# A nanobody against FabZ, change by change

The target is 3-hydroxyacyl-[acyl-carrier-protein] dehydratase FabZ.

Target sequence: MINIPDFLSHSFPFLLVEKVISYKKNKYLYASKKIVNNDFFLNIHYPERPIFPGSIILEIIAQSSGLLEFVSNGKLKKNEIYYLYKVNTLNFRSPIIVNNILVIKVFVNRSRNNITKFKGYITVEQKIVCNFYISCVRKFIN

Starting nanobody, numbered sequentially rather than by an antibody scheme: EVQLVESGGGVVQPGGSLRLSCVASRIGFVSGLRAWYRQTPGNQRDWLATIFTMGSTRYADSVKGRFTVSRDNAKNTVYLQMNSLRPEDTALYYCRDLNTGYWGQGTLVTVSS

This is the structural model for those sequences.
Amino acid sequence: MINIPDFLSHSFPFLLVEKVISYKKNKYLYASKKIVNNDFFLNIHYPERPIFPGSIILEIIAQSSGLLEFVSNGKLKKNEIYYLYKVNTLNFRSPIIVNNILVIKVFVNRSRNNITKFKGYITVEQKIVCNFYISCVRKFIN
Amino acid sequence: EVQLVESGGGVVQPGGSLRLSCVASRIGFVSGLRAWYRQTPGNQRDWLATIFTMGSTRYADSVKGRFTVSRDNAKNTVYLQMNSLRPEDTALYYCRDLNTGYWGQGTLVTVSS
């Protein structure tokens, strides 16, 4: 398991993604997140357990994809934004619950102009629980 | 550090409408959950609505059908459209980024004759 260099960890606030396991610029990034009972999202929005909401999983996916973009093409500049533009596929094969350790595996599928398409999957105990295909935009504002 | 700025509050008569805006700055990564809350003096902040990354929504029963939340990710902005306003809707309205837990400063809505 390889920690992100300091300059990458200071690029943006990532409250959801905890570790970068490995990466290769313009190819892939593997990240991890443990689902905990006192997670802010579960306590504020979804007081009932045990199923972690899919919309929050999408946020974790978007952050992991953003990390791959930033290690590949540099930190966001002062007046740049990076956002999830489109969810082409998001399939959950199994529920995600508290104490699961997610491994998010993101791959660059296509990058053209200011749009990057990422594909990948999430495993829990080495079994795929989710697969995804998303499009993200990197652009200047002002 | 995340900075959230609400705007659009004001004074309106019962039955009227207002649209609040919440702009996030210093977050370059625009993907996340935003929520609206409101607070009257001496009370806890009440959850009103949540909007997810791609636009799906949840509402508290007290505002369902009258309030609509929307977002424009390209502008890093979330909106709260408030219709059929009642004196009981008078409150300080807050935007919250649920990923980071940060709150905005609030914008005051007063509904009175």

All structures and binding outcomes here are computed predictions, not measurements.

## Gly28→Val and Phe52→Val

The first design combines Gly28→Val in CDR1 with Phe52→Val in CDR2, and it underperforms the starting nanobody in silico. Originally, Gly28 forms a backbone hydrogen bond with Tyr82 in a target strand, while Phe52 rests against the target's helical Ser55. With both valines, the model cannot place the binder reliably. Either change could be responsible, and the start remains the running best.

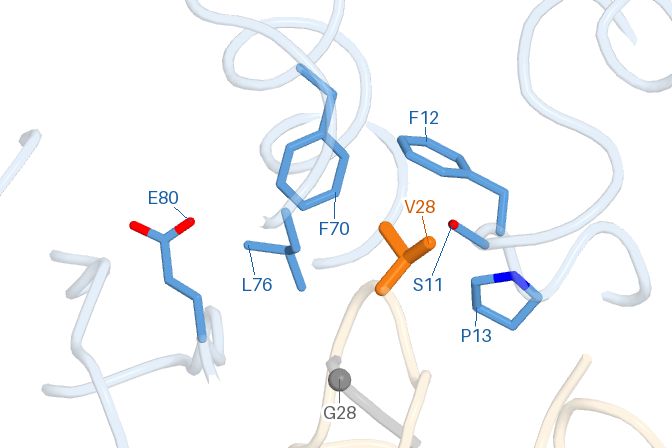
Gly28→Val near the target's Phe70, Leu76 and Glu80, with the old side chain gray, the new one orange and target residues blue. In every panel, a dashed line is a polar contact in that particular model; a bond that most other predictions lack is treated as absent in the text.

## Gly28→Asp

Gly28→Asp on its own is expected to reduce affinity. No dependable binding pose emerges, so the bond to the target's Tyr82 cannot be followed. Aspartate adds charge and restricts a flexible backbone, and either may disturb the starting arrangement.

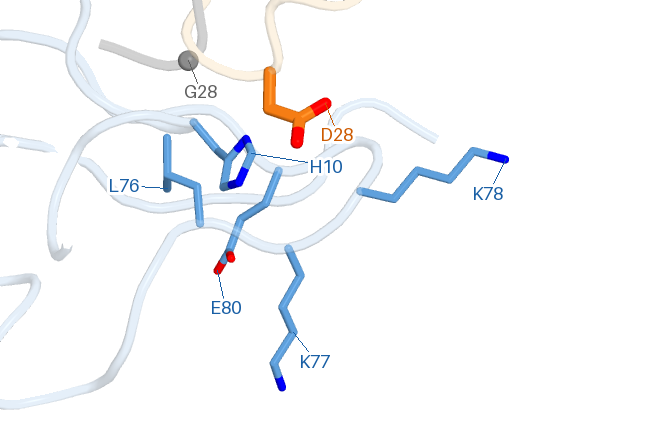
Gly28→Asp with the target's Leu76, Lys77, Lys78 and Glu80.

## Gly28→Ile

With Gly28→Ile, the design underperforms in silico and again lacks a trustworthy pose. Since charged and hydrophobic replacements both fare poorly, the likelier problem is that this particular CDR1 arrangement relies on glycine's smallness or flexibility to pair with the target's Tyr82.

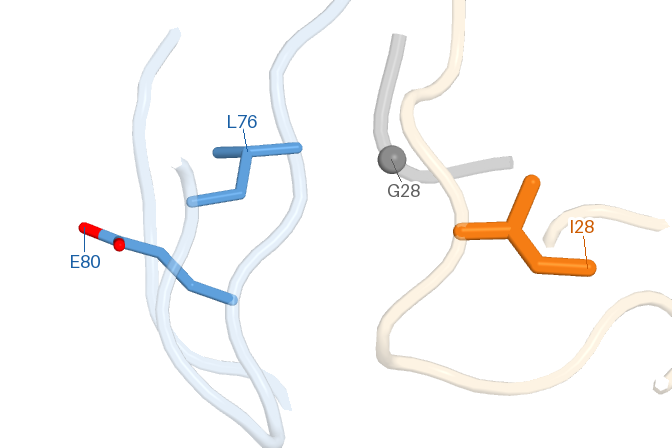
Gly28→Ile beside the target's Leu76 and Glu80.

## Gly32→Tyr

Gly32→Tyr, also in CDR1, is expected to reduce affinity. The backbone of Gly32 hydrogen-bonds to Glu59 on a target helix, whereas the variant yields no reliable complex. A backbone lying so close to the target may leave no room for a ring.

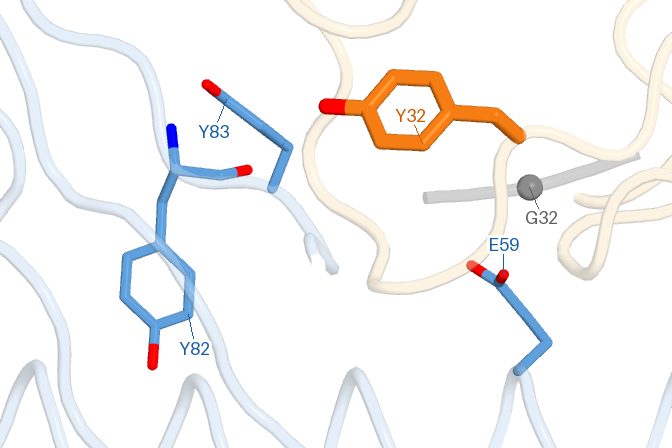
Gly32→Tyr laid onto the earlier design's pose, with the target's Glu59, Tyr82 and Tyr83.

## Ala35→Val

The design carrying Ala35→Val performs about as well as the running best in silico. Neither residue at this CDR1 position touches the target consistently. The binder's Gly32 loses its bond to the target's Glu59, and Leu33 leaves the target's Ile56, with little apparent cost. The change is not kept.

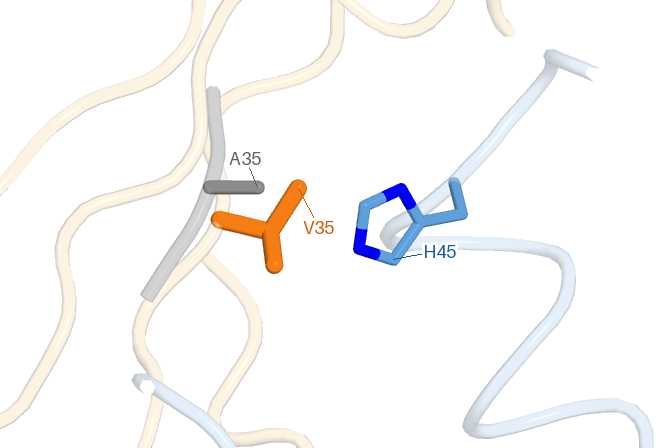
Ala35→Val with the target's His45.

## Thr53→Ser and Asn99→Thr

Together, Thr53→Ser in CDR2 and Asn99→Thr in CDR3 are expected to enhance affinity. Thr53 hydrogen-bonds to the target's Glu59 and packs against its Leu84. Serine gives up that packing but engages Glu59 through both backbone and side chain, which suits a carboxylate. Asn99 only grazes the target's Leu15 and Gln63, whereas threonine settles against its Phe12.

Elsewhere, the binder's Gly28 loses its bond to the target's Tyr82. The two changes share the credit, and both enter the running best.

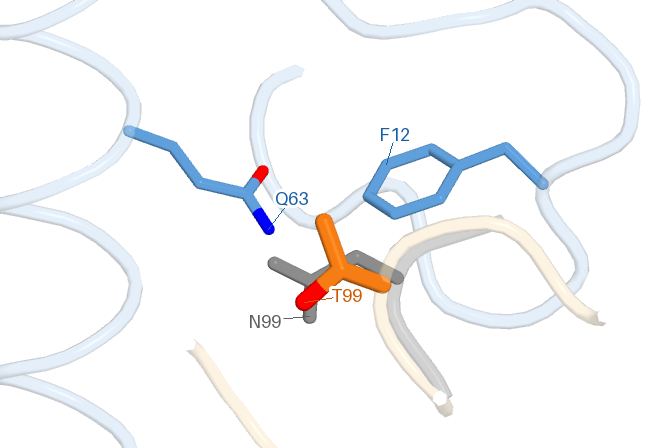
Asn99→Thr near the target's Phe12 and Gln63, with the old binder laid onto the new pose.

## Phe29→Tyr

Phe29→Tyr in CDR1 outperforms the running best in silico. Phenylalanine lies in a pocket lined by the target's Gln63, Gly66 and Phe70. Tyrosine instead packs against the target's Ile81 and forms backbone hydrogen bonds with its Glu80 and Tyr82, while the binder's Val30 gives up its own bond to Tyr82.

The added hydroxyl may make the ring less suited to burial, favoring a different alignment along the strand. In CDR3, Leu98 also gains contacts with the target's Leu15 and Gln63. This design becomes the running best.

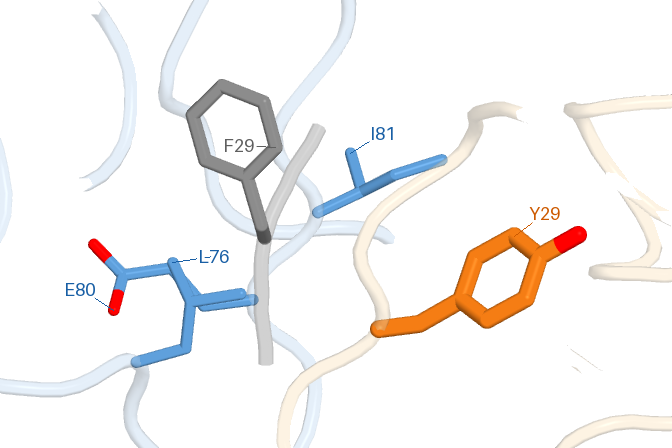
Phe29→Tyr near the target's Leu76, Glu80 and Ile81, with the old binder laid onto the new pose.

## Gly28→Pro and Tyr29→Phe

Pairing Gly28→Pro with Tyr29→Phe is expected to reduce affinity sharply. Gly28 now has a backbone bond to the target's Lys77, whereas proline merely brushes its Phe70 and Leu76. Phenylalanine returns to the pocket around the target's Ala62, Gln63 and Phe70. The pose shifts, and the binder's Val30 replaces Ser31 in pairing with the target's Tyr82. Reversing the strand alignment may be costly, although neither change is isolated.

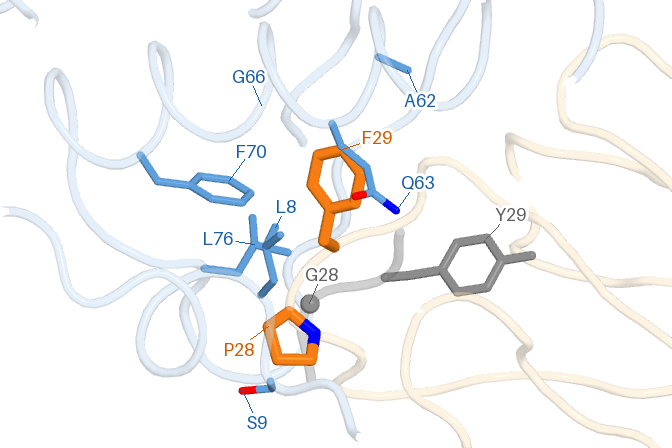
Gly28→Pro and Tyr29→Phe near the target's Ala62, Gln63, Phe70 and Leu76, with the old binder laid onto the new pose.

## Arg26→Pro and Tyr29→Trp

A design with Arg26→Pro and Tyr29→Trp, both in CDR1, underperforms in silico. Arg26 has only a glancing contact with the target's Lys78, and proline has no lasting one. Tryptophan enters the pocket, touching the target's Phe12, Ala62, Gln63, Gly66, Phe70 and Tyr82. The binder moves, and its Ser31 loses the backbone bond to Tyr82. Burying a large ring here seems not to repay the rearrangement, though proline may contribute.

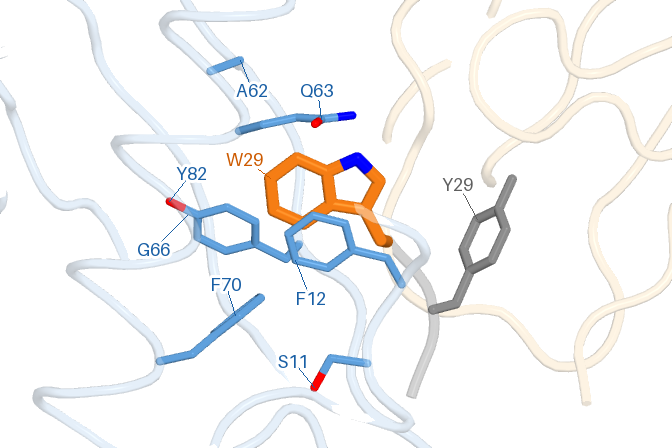
Tyr29→Trp among the target's Phe12, Ala62, Gln63, Gly66, Phe70 and Tyr82.

## Arg58→Tyr

A large drop in affinity is expected from Arg58→Tyr in CDR2. Arginine packs against the target's Ile44, and tyrosine against its Tyr46. The pose shifts, pulling the binder's Tyr29, Ser31 and Asn73 off the target's Ile81. A rigid ring may fit this edge of the site only at the expense of the strand contacts.

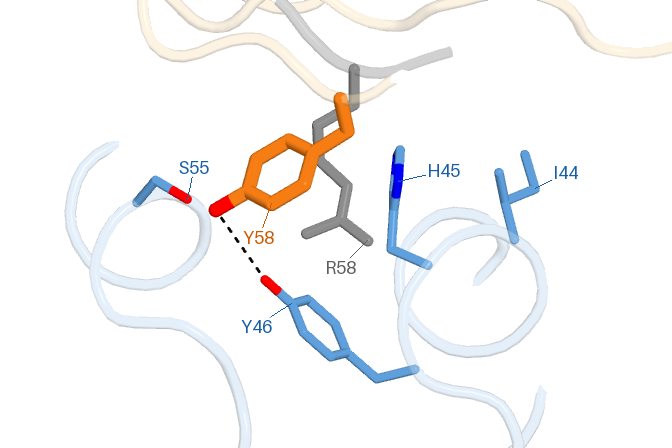
Arg58→Tyr with the target's Ile44, His45, Tyr46 and Ser55.

## Val30→Met

Val30→Met in CDR1 underperforms the running best in silico. Valine touches the target's Phe70, and the longer methionine also reaches its Phe14, Gln63 and Tyr82. In the framework, Asn73 loses the target's Ile81 while Asn76 gains its Ile141. These contacts do not readily explain the decline.

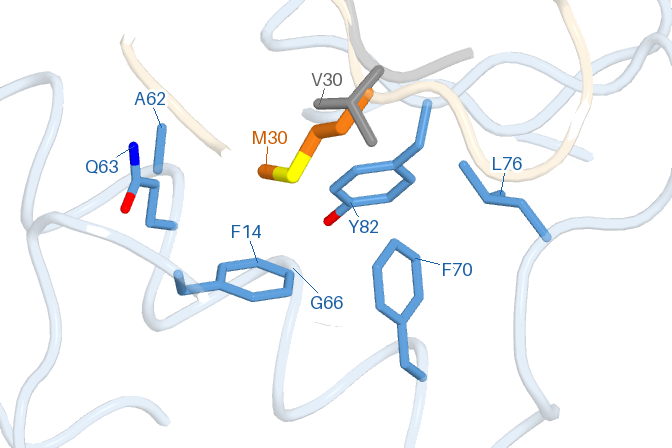
Val30→Met among the target's Phe14, Gln63, Phe70 and Tyr82.

## Ser31→Thr and Thr50→Arg

The combination of Ser31→Thr in CDR1 and Thr50→Arg in CDR2 is expected to reduce affinity. Ser31 packs on the target's Ile81 and pairs with its Tyr82 backbone, but threonine only packs on its Tyr83. Arginine trades Thr50's contact with the target's Ile44 for a hydrogen bond to its Leu42 backbone. As the binder shifts, Tyr29 also loses its bond to the target's Glu80. Weakened strand pairing is a plausible cause, whichever change triggers it.

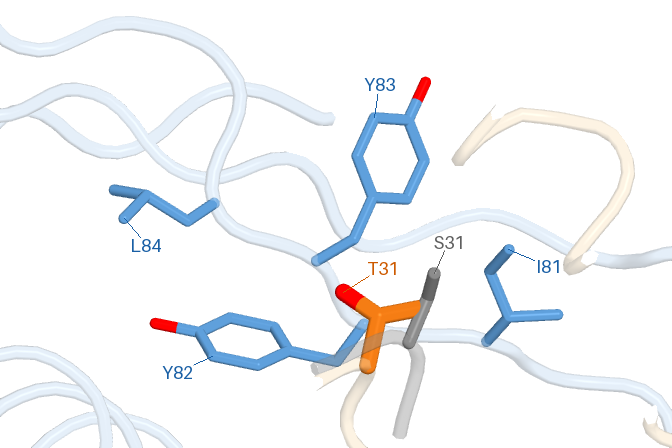
Ser31→Thr beside the target's Ile81, Tyr82, Tyr83 and Leu84.

## Leu33→Pro

With Leu33→Pro in CDR1, the design underperforms in silico. Proline keeps leucine's contact with the target's Glu59 and adds one with its Phe41. However, the pose changes, and the binder's Tyr29 abandons the target's Glu80, Ile81 and Tyr82 backbone contacts for Gln63. Proline's constrained backbone may conflict with the current loop alignment.

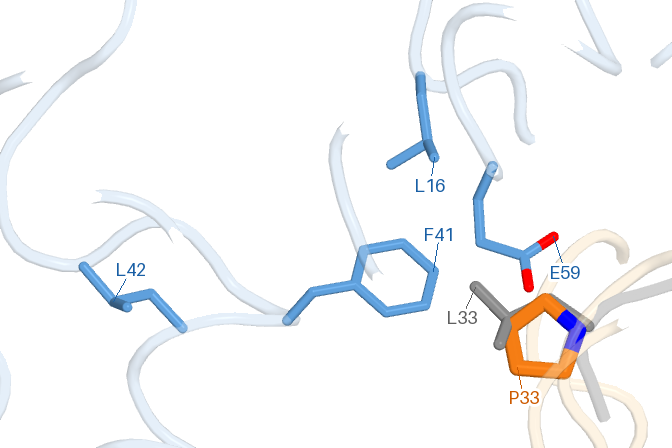
Leu33→Pro with the target's Leu16, Phe41, Leu42 and Glu59.

## Phe52→Trp and Arg58→Lys

Phe52→Trp and Arg58→Lys, made together in CDR2, underperform by a wide margin in silico. Phe52 lies against the target's Ser55, Ile56 and Glu59. Tryptophan loses Glu59, reaches the target's Tyr46 and hydrogen-bonds to Ser55. Lysine gives up arginine's packing on the target's Ile44 and only skims its His45 and Tyr46. The binder shifts and Tyr29 again loses its strand pairing, suggesting that remodeling CDR2 can unsettle CDR1.

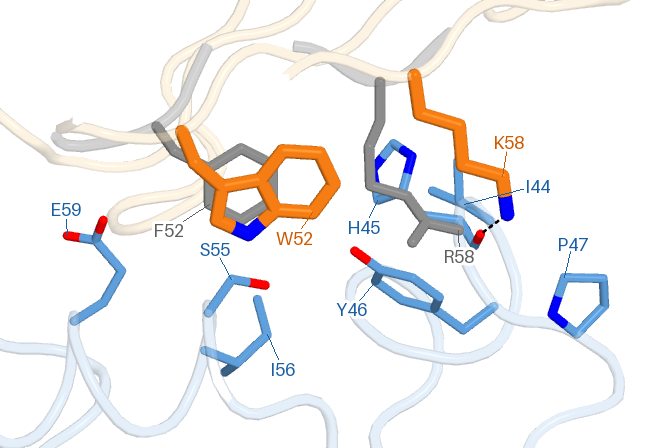
Phe52→Trp and Arg58→Lys near the target's Ile44, His45, Tyr46, Ser55, Ile56 and Glu59.

## Gly28→Pro and Val30→Met

Combining Gly28→Pro with Val30→Met is expected to enhance affinity. Proline forfeits glycine's bond to the target's Lys77 and hardly touches the surface. In a shifted pose, methionine leaves valine's partner, the target's Phe70, and reaches among its Ala62, Gln63, Gly66, Tyr82, Tyr83 and Cys136, with a backbone bond to Gln63. The binder's Tyr29 releases the strand, while Thr50 gains a hydrogen bond to the target's His45.

Methionine alone underperformed, so proline probably shapes the loop to seat this flexible hydrophobic side chain between helix and strands. Both changes join the running best.

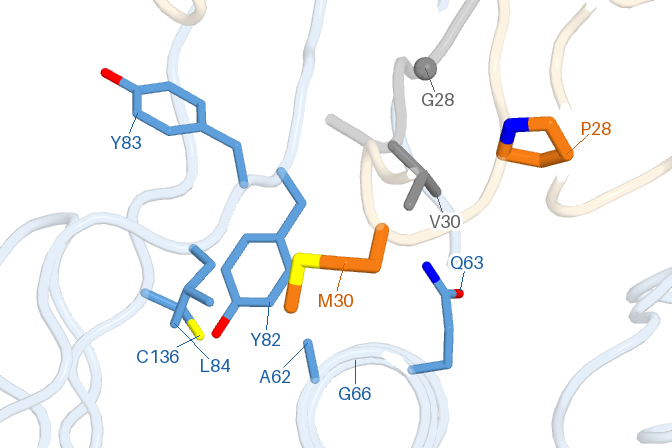
Gly28→Pro and Val30→Met near the target's Ala62, Gln63, Tyr82, Tyr83 and Cys136, with the old binder laid onto the new pose.

## Pro28→Gly and Thr99→Tyr

Making Pro28→Gly alongside Thr99→Tyr is expected to reduce affinity greatly. Glycine, like proline, makes only faint contact. Thr99 now pairs with the backbone of the target's Leu15, whereas tyrosine packs on its Leu16 and Glu59 and hydrogen-bonds to the latter. The pose shifts, and the binder's Met30 loses the target's Gly66, Cys136 and its bond to Gln63. This fits a supporting role for proline, but the bulky tyrosine could also be responsible.

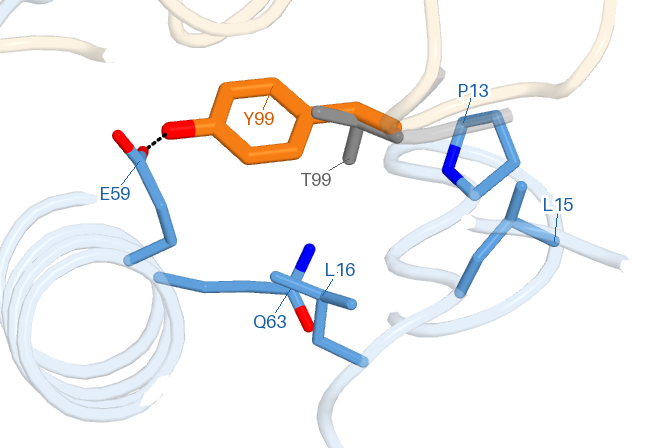
Thr99→Tyr among the target's Leu15, Leu16, Glu59 and Gln63.

## Leu33→Pro alongside Pro28 and Met30

Leu33→Pro, now made in the loop containing Pro28 and Met30, outperforms the running best in silico. As before, proline adds the target's Phe41 to leucine's contact with Glu59. This time the pose holds. The binder's Met30 exchanges the target's Gln63 for Leu84, and Ser31 gains a hydrogen bond to the target's Tyr82 backbone. The constraint that seemed to disrupt the earlier alignment appears to suit this one, and it is carried forward.

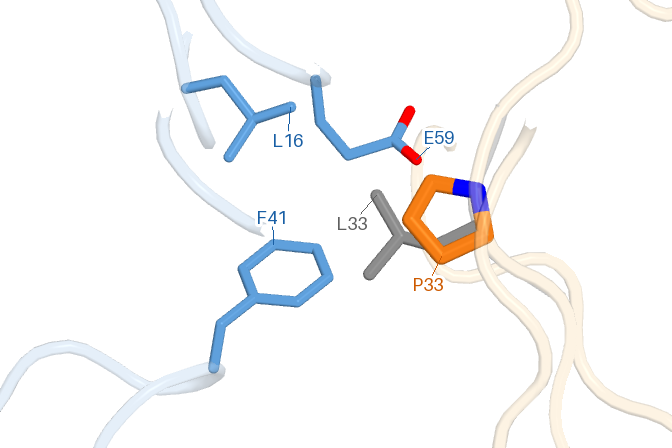
Leu33→Pro beside the target's Leu16, Phe41 and Glu59.

## Tyr29→Val

Tyr29→Val underperforms severely in silico. Tyrosine now only brushes the target's His10, Phe70, Leu76 and Tyr82, yet with valine the model finds no credible pose. Such light contacts do not explain the loss. Tyrosine may instead support the loop's shape, and it is retained.

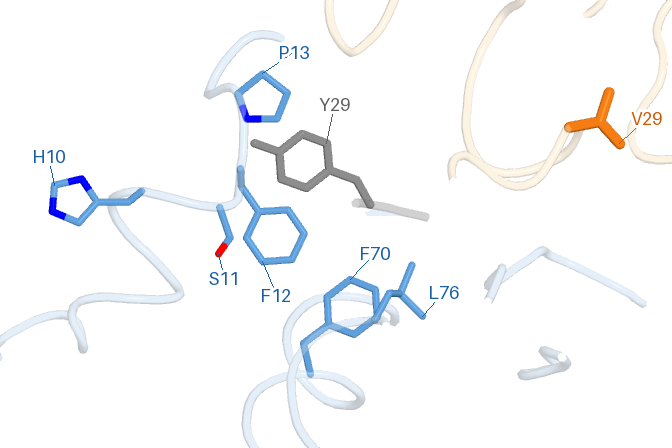
Tyr29→Val laid onto the earlier design's pose, near the target's His10, Phe12, Phe70 and Leu76.

## The resulting design

The best design overall carries Gly28→Pro, Phe29→Tyr, Val30→Met, Leu33→Pro, Thr53→Ser and Asn99→Thr. It far outperforms the start in silico, with a confidently predicted interface.

Final sequence: EVQLVESGGGVVQPGGSLRLSCVASRIPYMSGPRAWYRQTPGNQRDWLATIFSMGSTRYADSVKGRFTVSRDNAKNTVYLQMNSLRPEDTALYYCRDLTTGYWGQGTLVTVSS

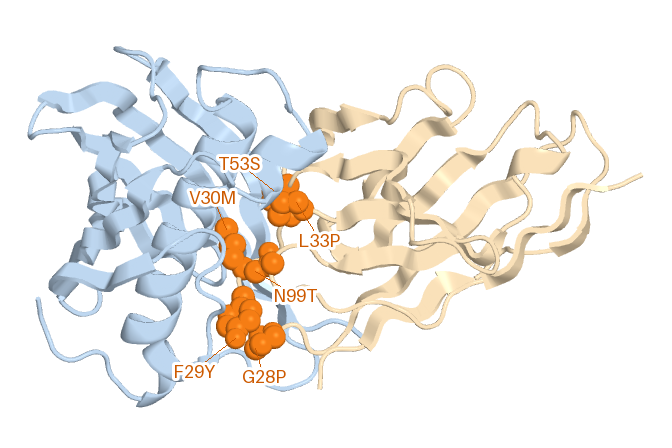
The whole final complex, with the target pale blue, the binder pale orange and side chains that differ from the start as orange spheres.

## What this target wants from a binder

The predictions favor a CDR1 that fills the hydrophobic pocket between helix and strands while pairing with the strand edge. The binder's Met30 supplies a long, flexible side chain against the target's Ala62, Tyr82, Tyr83, Leu84 and Cys136. Small, polar Ser31 hydrogen-bonds to the target's Tyr82 backbone. Pro28, Tyr29 and Pro33 appear to support this arrangement, though Met30 and Pro33 each help only in the right loop context.

In CDR2, the modelled interface favors a small hydrogen-bond donor, Ser53, at the target's Glu59, flanked by Phe52 on the helix and Met54 against the target's Leu58, Leu84, Tyr85 and Val87. The binder's Trp47, Thr50 and Arg58 gather around the target's His45, the last two adding hydrogen bonds. Hydrophobic Leu98 covers the target's Phe40 and Phe41, and framework Asn73 and Asn76 rest on its Tyr83 and Ile81.

In the backgrounds tried, the predictions disfavor aspartate or isoleucine at binder position 28, valine at 29, and tyrosine at 32 or 58. Paired changes that enlarge positions 31, 50, 52 or 99 also fare poorly, with less certain blame. Above all, they caution against gaining a local contact by displacing CDR1 from the pocket and strand without an equally good replacement.